Client: Which surface of the target does my nanobody cover? The target is a DUF1659 domain-containing protein from Bacillaceae.

Target sequence: MAQSLIQQSQLRLVFEVGTDEAGKPMYRRKSFNNMKVTATPEQLLAVSQALASLQTYPLAQIERSDMHFITN

Starting nanobody: QVQLQESGGGLVQAGGSLRLSCAASGRTSDIFYVGWYRQAPGKERELVATIVIDLGTDYADSVRGRFTIARDNAKNTVYLQMNSLNPEDTAVYYCNAATYNRRTGKASSYWGQGTQVTVSS

Predicted starting complex, target first:
């Protein structure tokens, strides 16, 4: 039976930093590439909100990207 | 409410190593984030490495694989191990810590005075 084994988690914060010349939103991303794979959505949300309160751009999105190994 | 003291800087030859320390004192229980920044003469201060306490780390591309940030769980101290140093790493290195007050929802940021690292060719 195949199994999926999580190996790495990345947290990415997406901030809206303005608009471009066409009027579309511009974004800046800040990433943390070596997050504990056991971090919960609640922990990631809390830390992201705390990090966002250190600056004034609105936090538009919080993203988690996981990499898994597929094994037997 | 939080004071930060960097130490461990100095003069080292290219290829060498240094270990920087950031010791925190005062109301340290709310620290959730520590970052190391550096500023070379005539350049903007840049983020080098970060640790989100108990959750993870990150590094600038220029130091990835050479520098390691770590926290001493028994002390209020964060270290930056710097290996394979080159002259372009010459800068004043600053420790930054952020606190978060869960009652008020407010975060605050604190800086140390900096420690000079000079890498000779």

Consultant: It covers a largely hydrophobic helix face, including Val47, Ala50, Leu51 and Leu54, and the neighboring strand and loop from Phe32 to Lys36. The binder's CDR1 and CDR3 lie against the helix, while CDR2 follows the loop. Numbering is sequential along each chain, with no antibody scheme. All structures and binding effects here are computed, not measured, and may be mistaken.

Client: The first round makes the replacements V52F and D54W. Binder Val52 rests on target Phe32 and Val47, and Asp54 has a backbone hydrogen bond with target Lys36. What would you expect them to do to binding?

Consultant: Probably weaken it greatly. No reliable pose emerges. Two large rings may crowd CDR2, though either could be responsible.

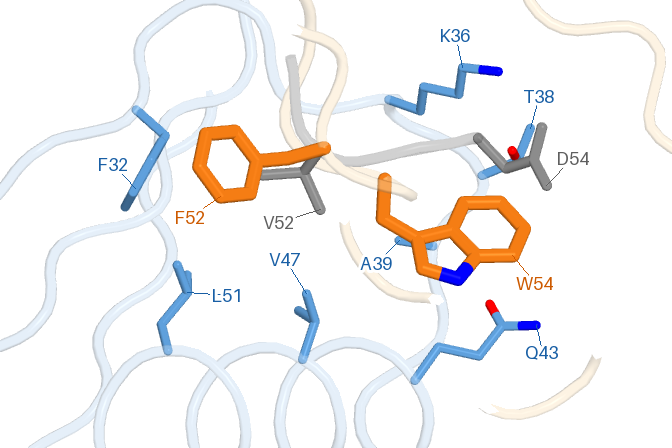
V52F and D54W near target Phe32, Lys36 and Val47, with old side chains gray, new ones orange and target residues blue. Here and below, any dashes link polar atoms that lie close in one sampled model; some don't hold up in repeat predictions, and the text doesn't count them.

Client: I'm deciding whether to order F32L with T57N. Binder Phe32 covers target Val47, Ala50 and Leu51, and Thr57 pairs backbones with target Asn34. Better or worse?

Consultant: Better; predicted binding improves, making this the working design. The pose shifts: Leu32 covers target Ala46, Val47 and Ala50, and Asn57 keeps a backbone bond to Asn34. Binder Tyr33 reaches target Leu54, and Val52 reaches target Met35. Other contacts disappear, so the reseating may matter more than either side chain.

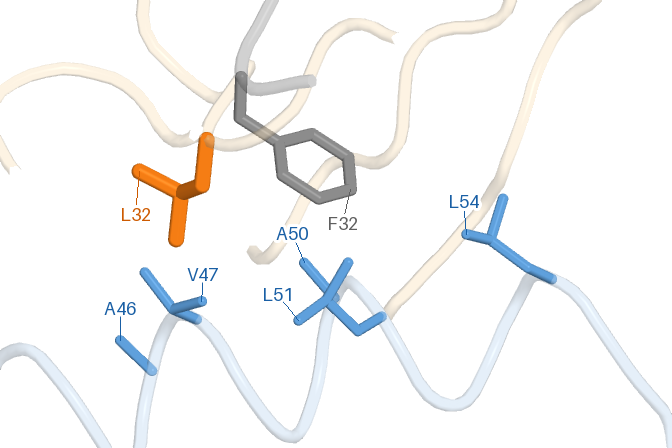
F32L beside target Ala46, Val47, Ala50 and Leu51.

Client: Could D58A with S109R boost predicted affinity? Binder Asp58 hydrogen-bonds to target Asn33 and Asn34, and Ser109 touches target Ser53 and bonds to its backbone.

Consultant: No, they likely reduce it sharply. The complex has no dependable pose. Alanine cannot make side-chain hydrogen bonds, and arginine may be too long beside the helix.

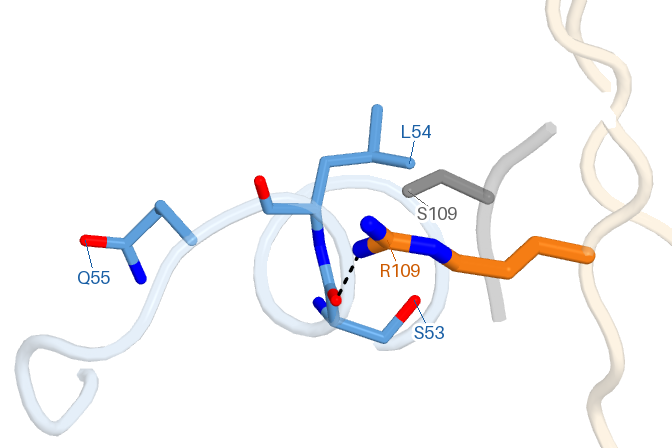
S109R near target Ser53 and Leu54.

Client: Binder Leu32 contacts target Ala46, Val47 and Ala50; Val52 contacts Met35 and Val47; Tyr100 contacts Ala46, Gln49 and Ala50. Will L32Y, V52F and Y100L let it engage more strongly?

Consultant: No, far less strongly in the prediction, with no settled pose. Phe52 recurs from the first round, which suggests crowding there without proving it.

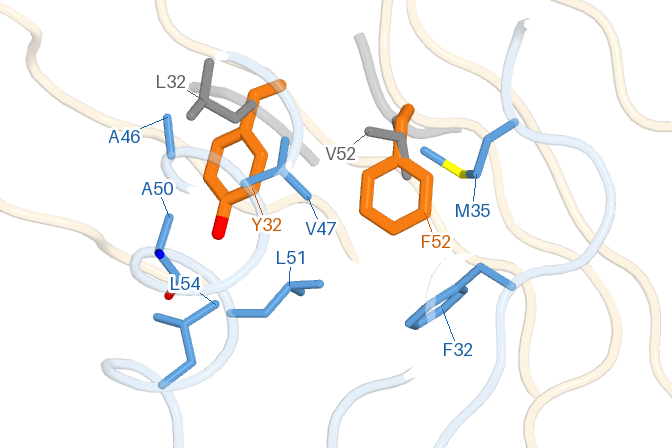
L32Y and V52F near target Phe32, Met35 and Val47.

Client: What do you expect from V52L and N57T? Binder Val52 sits against target Met35 and Val47, and Asn57 has its backbone bond to target Asn34.

Consultant: Probably stronger binding, so this becomes the working design. Leu52 touches target Phe32, Met35, Val47 and Leu51. The restored Thr57 makes no lasting contact, and binder Asp54 and Asp58 lose hydrogen bonds. Leucine's longer, flexible side chain plausibly fills the hollow between strand and helix well enough to outweigh that.

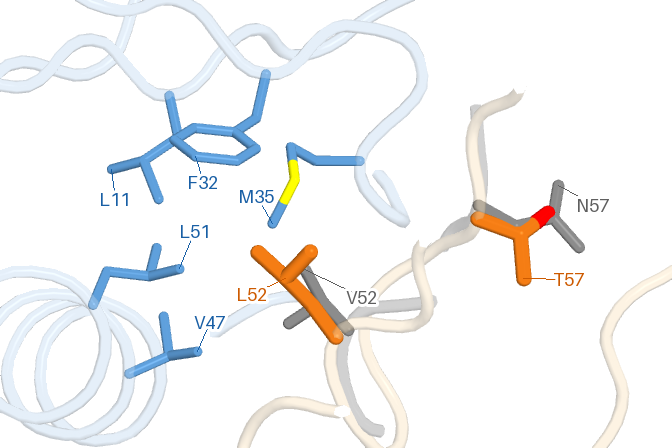
V52L and N57T, with target Phe32, Met35, Val47 and Leu51.

Client: Is the variant with L32F, Y100R and S108T predicted to bind better or worse? Binder Leu32 lies on target Ala46, Val47 and Ala50, Tyr100 on Ala46, Gln49 and Ala50, and Ser108 has a backbone bond with Ser53.

Consultant: Better, as modelled, and all three enter the working design. The pose moves. Binder Phe32 again covers target Val47, Ala50 and Leu51, Arg100 touches Ala50, and Thr108 grazes Leu54. Binder Asp54 and Thr57 regain backbone bonds to target Lys36 and Asn34. The gain may come from combining that loop pairing with Leu52, but no single replacement can be credited.

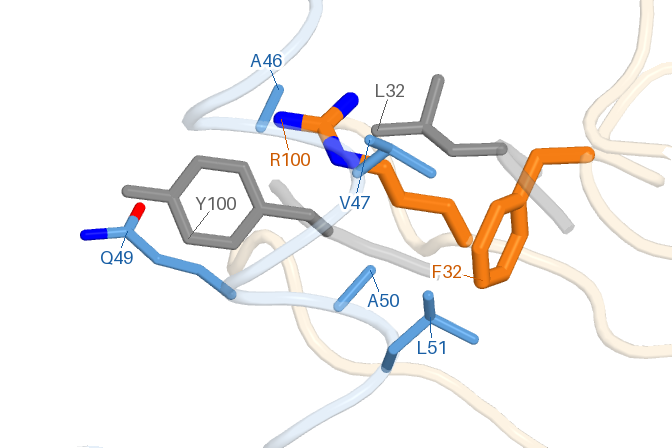
L32F and Y100R along target Ala46, Val47, Ala50 and Leu51.

Client: Could T57L and D58Q raise computed affinity? Binder Thr57 pairs with target Asn34's backbone, while Asp58 leans on target Phe32 and hydrogen-bonds to Asn33.

Consultant: No, they likely lower it. Leu57 and Gln58 keep all those interactions, so the contacts leave the drop unexplained.

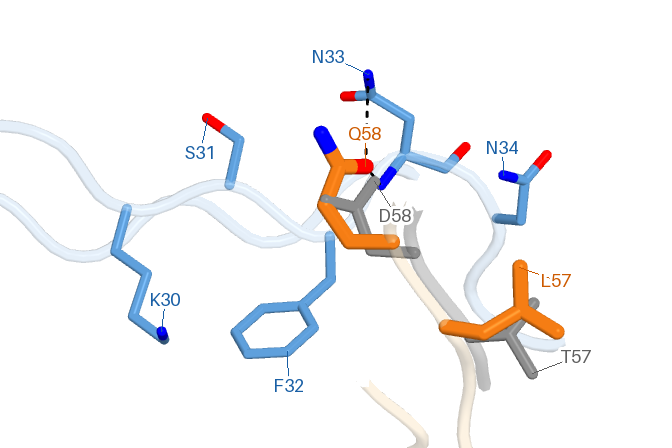
T57L and D58Q beside target Phe32, Asn33 and Asn34.

Client: Will Y59Q, A98T and G105M strengthen engagement? Binder Tyr59 only brushes target Asn34, Ala98 brushes Leu54, and Gly105 brushes Gln49, Ala50 and Ser53.

Consultant: No, it is predicted to be much weaker. Gln59 stays marginal, Thr98 presses on target Leu54, and Met105 reaches Ala46, while binder Lys106 leaves target Ser53. Replacing glycine may disturb CDR3's shape despite the added contact.

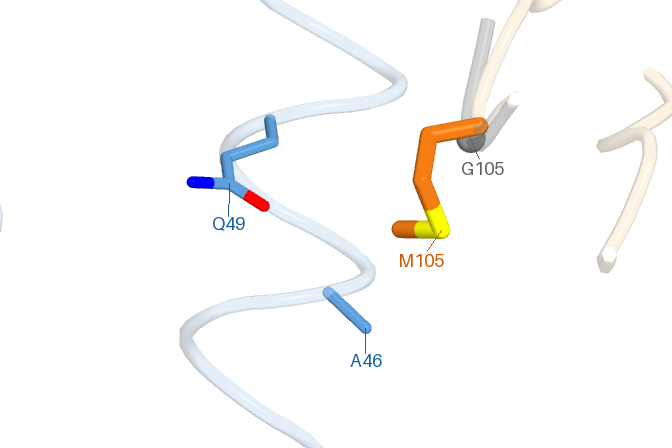
G105M near target Ala46 and Gln49.

Client: What should L52I, R100L and A107I do? Binder Leu52 meets target Phe32, Met35 and Val47. Arg100 meets Ala50, and Ala107 meets Ala50 and Leu54, with a backbone bond to Ser53.

Consultant: Probably weaken binding. Ile52 keeps the same partners, but Leu100 has no persistent contact and Ile107 loses the bond to target Ser53. A branched side chain at 107 may hold CDR3's backbone off the helix.

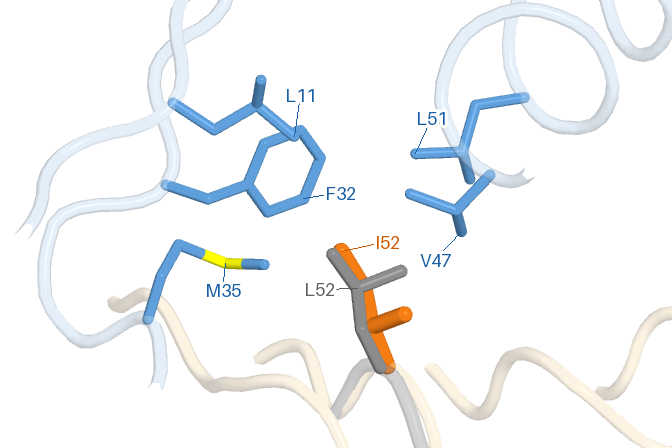
L52I among target Phe32, Met35 and Val47.

Client: I'm considering F32R with L55W. Binder Phe32 covers target Val47, Ala50 and Leu51; Leu55 touches Gln43 and Val47 and pairs backbones with Lys36. Better or worse?

Consultant: Much worse; predicted binding falls and no credible pose remains. Arginine would put charge against a hydrophobic patch, and tryptophan may overfill the space beside the loop.

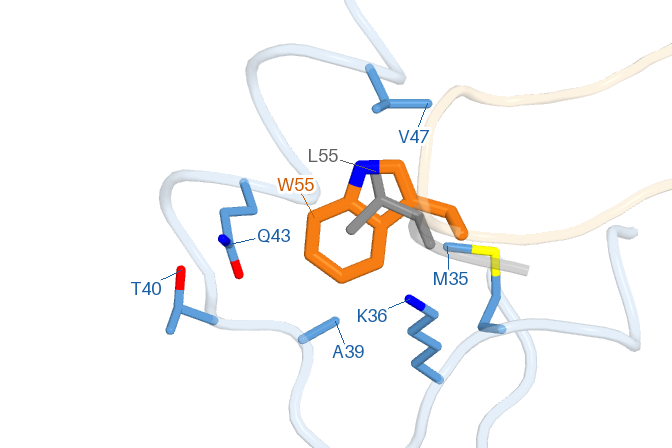
L55W near target Lys36, Gln43 and Val47.

Client: Could F32P, Y59M and R100Y boost modelled binding? Binder Phe32 covers that same helix patch, Tyr59 skims target Asn34, and Arg100 touches Ala50.

Consultant: No, they likely cut it severely. In a shifted pose, Pro32 contacts target Ala46, Val47 and Ala50, Tyr100 contacts Ala46 and Gln49, and Met59 has no stable partner. Binder Thr57 and Asp58 lose bonds to the target loop's backbone, which may contribute.

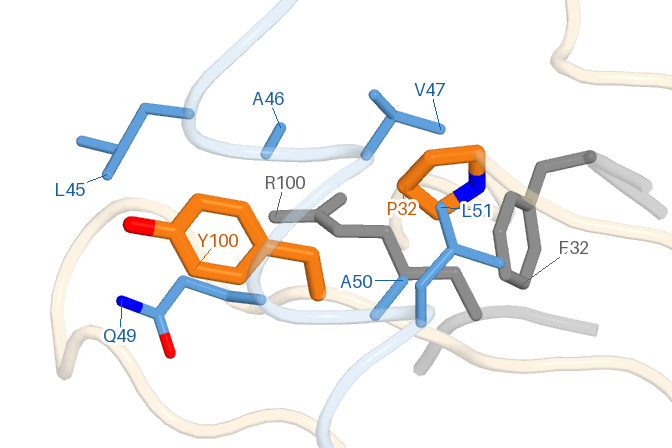
F32P and R100Y along target Ala46, Val47, Gln49 and Ala50.

Client: Will G56S and R100F give a stronger grip? Binder Gly56 lightly touches target Asn34, Met35 and Lys36, and Arg100 rests on Ala50.

Consultant: No, a far weaker one is expected, with no trustworthy pose. Position 100 has accommodated tyrosine's ring, so I suspect the loss of glycine, which may let CDR2 bend close to the target.

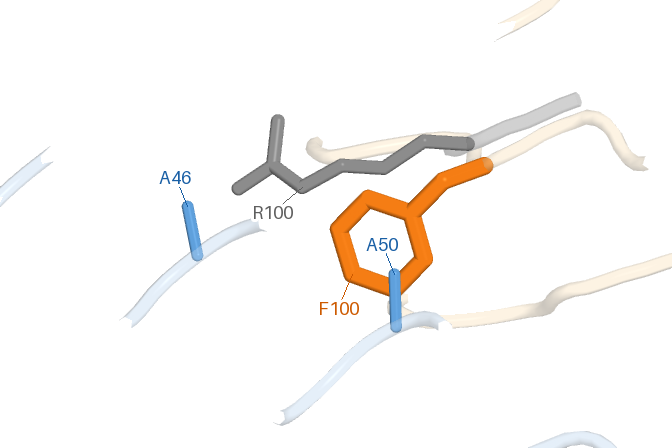
R100F, overlaid on the working design's pose, near target Ala46 and Ala50.

Client: What would D54S, G56F and T108W do? Binder Asp54 has its backbone bond to target Lys36, Gly56 skirts the loop, and Thr108 grazes target Leu54.

Consultant: Probably weaken binding drastically. No pose is convincing. Both new rings might clash, since slight contact need not mean spare room.

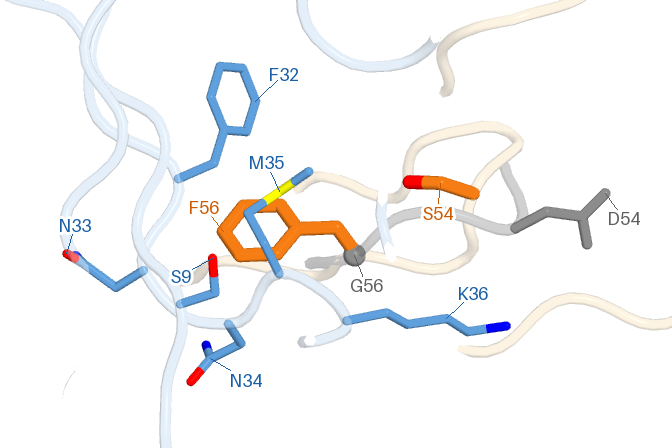
D54S and G56F, overlaid on the working design's pose, beside target Asn34, Met35 and Lys36.

Client: Should I order D54S with D58P? Binder Asp54 bonds to target Lys36, and Asp58 touches target Phe32 and bonds to Asn33. Is that variant better or worse?

Consultant: Worse; computed binding drops. Ser54 only grazes Lys36, and Pro58 touches target Phe32 and Asn33 without hydrogen bonds. Binder Thr57 gains one to target Asn34, apparently too little compensation. Since Ser54 permits a pose here, the previous round's collapse more likely involves its rings.

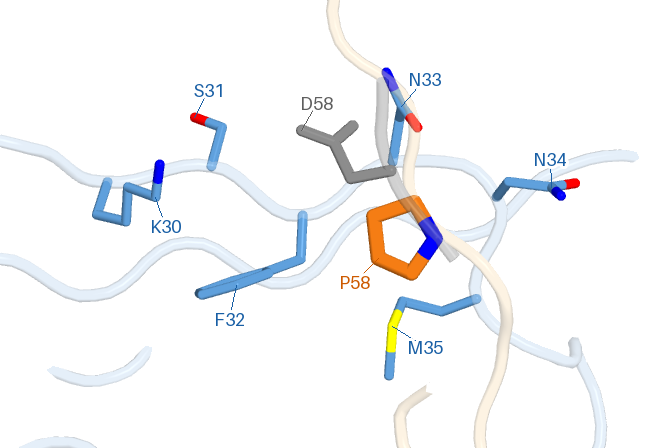
D58P beside target Phe32, Asn33 and Asn34.

Client: Could L52F and G56D improve predicted affinity? Binder Leu52 nestles among target Phe32, Met35 and Val47, and Gly56 borders Asn34 through Lys36.

Consultant: No, they likely reduce it steeply. The pose is undetermined, as with every earlier variant carrying Phe52 or lacking Gly56. Either could be crowding the interface.

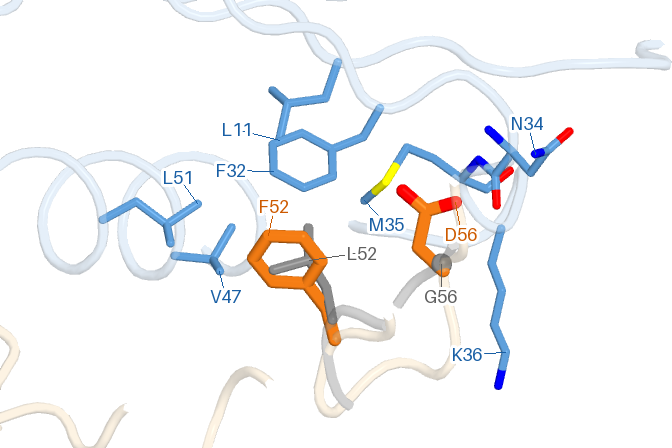
L52F and G56D, overlaid on the working design's pose, near target Phe32, Met35, Lys36 and Val47.

Client: Will L55I, G56R and S109P engage the target more strongly? Binder Leu55 touches target Gln43 and Val47 and pairs with Lys36, Gly56 skims the loop, and Ser109 skims target Leu54.

Consultant: No, much less strongly by prediction, without a reliable pose. Losing Gly56 is again a plausible cause, although the other replacements could also distort the binder's loops.

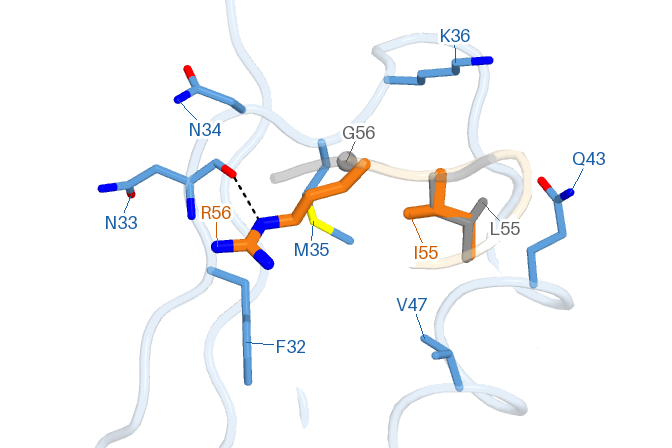
L55I and G56R near target Met35, Lys36, Gln43 and Val47.

Client: What do you expect of Y33I, K106G and S109N? Binder Tyr33 contacts target Leu51, Lys106 contacts Ser53, and Ser109 brushes Leu54.

Consultant: Probably much weaker binding. Ile33 touches target Val47 and Leu51, Asn109 bonds to Ser53 and touches Leu54, and Gly106 has no steady partner. The pose shifts, and binder Asp54 and Thr57 lose their backbone bonds to the loop, perhaps costing more than the helix contacts repay.

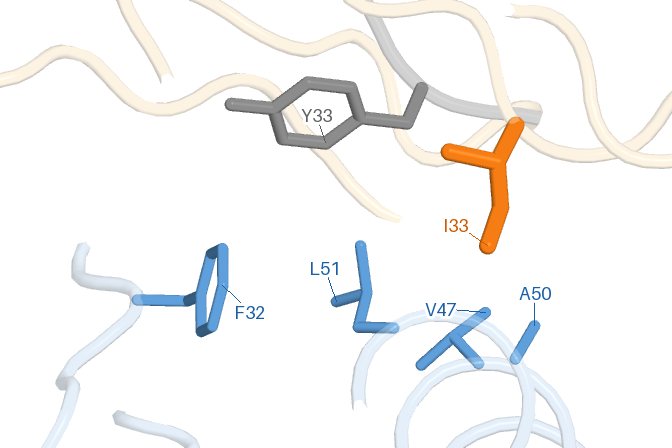
Y33I near target Val47 and Leu51.

Client: I'm weighing D54T, T57L and D58E. Binder Asp54 and Thr57 make backbone bonds to target Lys36 and Asn34; Asp58 touches target Phe32 and bonds to Asn33. Better or worse?

Consultant: Far worse; modelled binding drops. Yet those bonds persist, Leu57 adds contact with target Asn34, and Glu58 adds a hydrogen bond to it. The contacts do not account for this result.

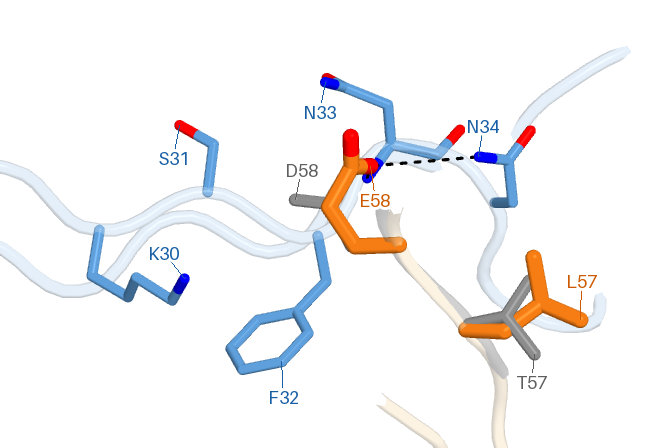
T57L and D58E beside target Phe32, Asn33 and Asn34.

Client: Which design comes out best overall?

Consultant: The working design from round six. It carries V52L, Y100R and S108T relative to the start, and is predicted to bind far better, with a confidently modelled interface.

Final nanobody: QVQLQESGGGLVQAGGSLRLSCAASGRTSDIFYVGWYRQAPGKERELVATILIDLGTDYADSVRGRFTIARDNAKNTVYLQMNSLNPEDTAVYYCNAATRNRRTGKATSYWGQGTQVTVSS

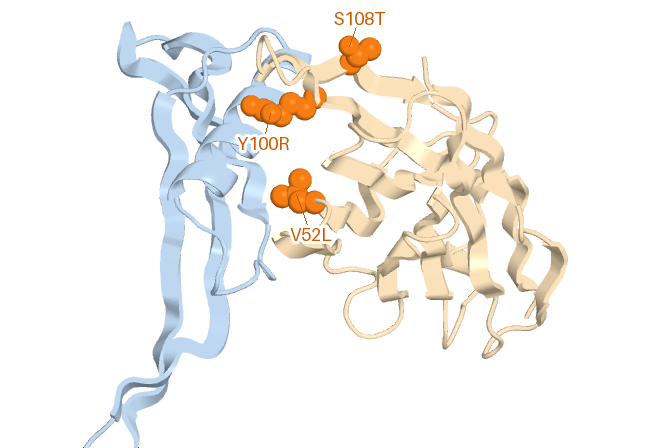
The whole final complex, with the target pale blue, the binder pale orange and side chains differing from the start as orange spheres.

Client: So what does this target want from a binder?

Consultant: The predictions favor hydrophobic cover on the helix together with backbone pairing along the loop. Binder Phe32 and Tyr33 cover the patch around target Leu51, though leucine also serves at 32. Leu52 fits among target Phe32, Met35 and Val47, and Leu55 lies against Gln43 and Val47.

Along the loop, they favor binder Asp54, Leu55 and Thr57 making backbone bonds, glycine at 56, and the short, polar Asp58 facing target Asn33. In CDR3, they favor a small Ala107 close to target Ser53 and Leu54, with Arg100 and Lys106 alongside the helix.

They argue against large rings at binder positions 52, 54 and 55, arginine or proline at 32, and replacing Gly56 or Asp58. Every round changes several residues, so these preferences are inferences, and extra contacts alone do not ensure better predicted binding.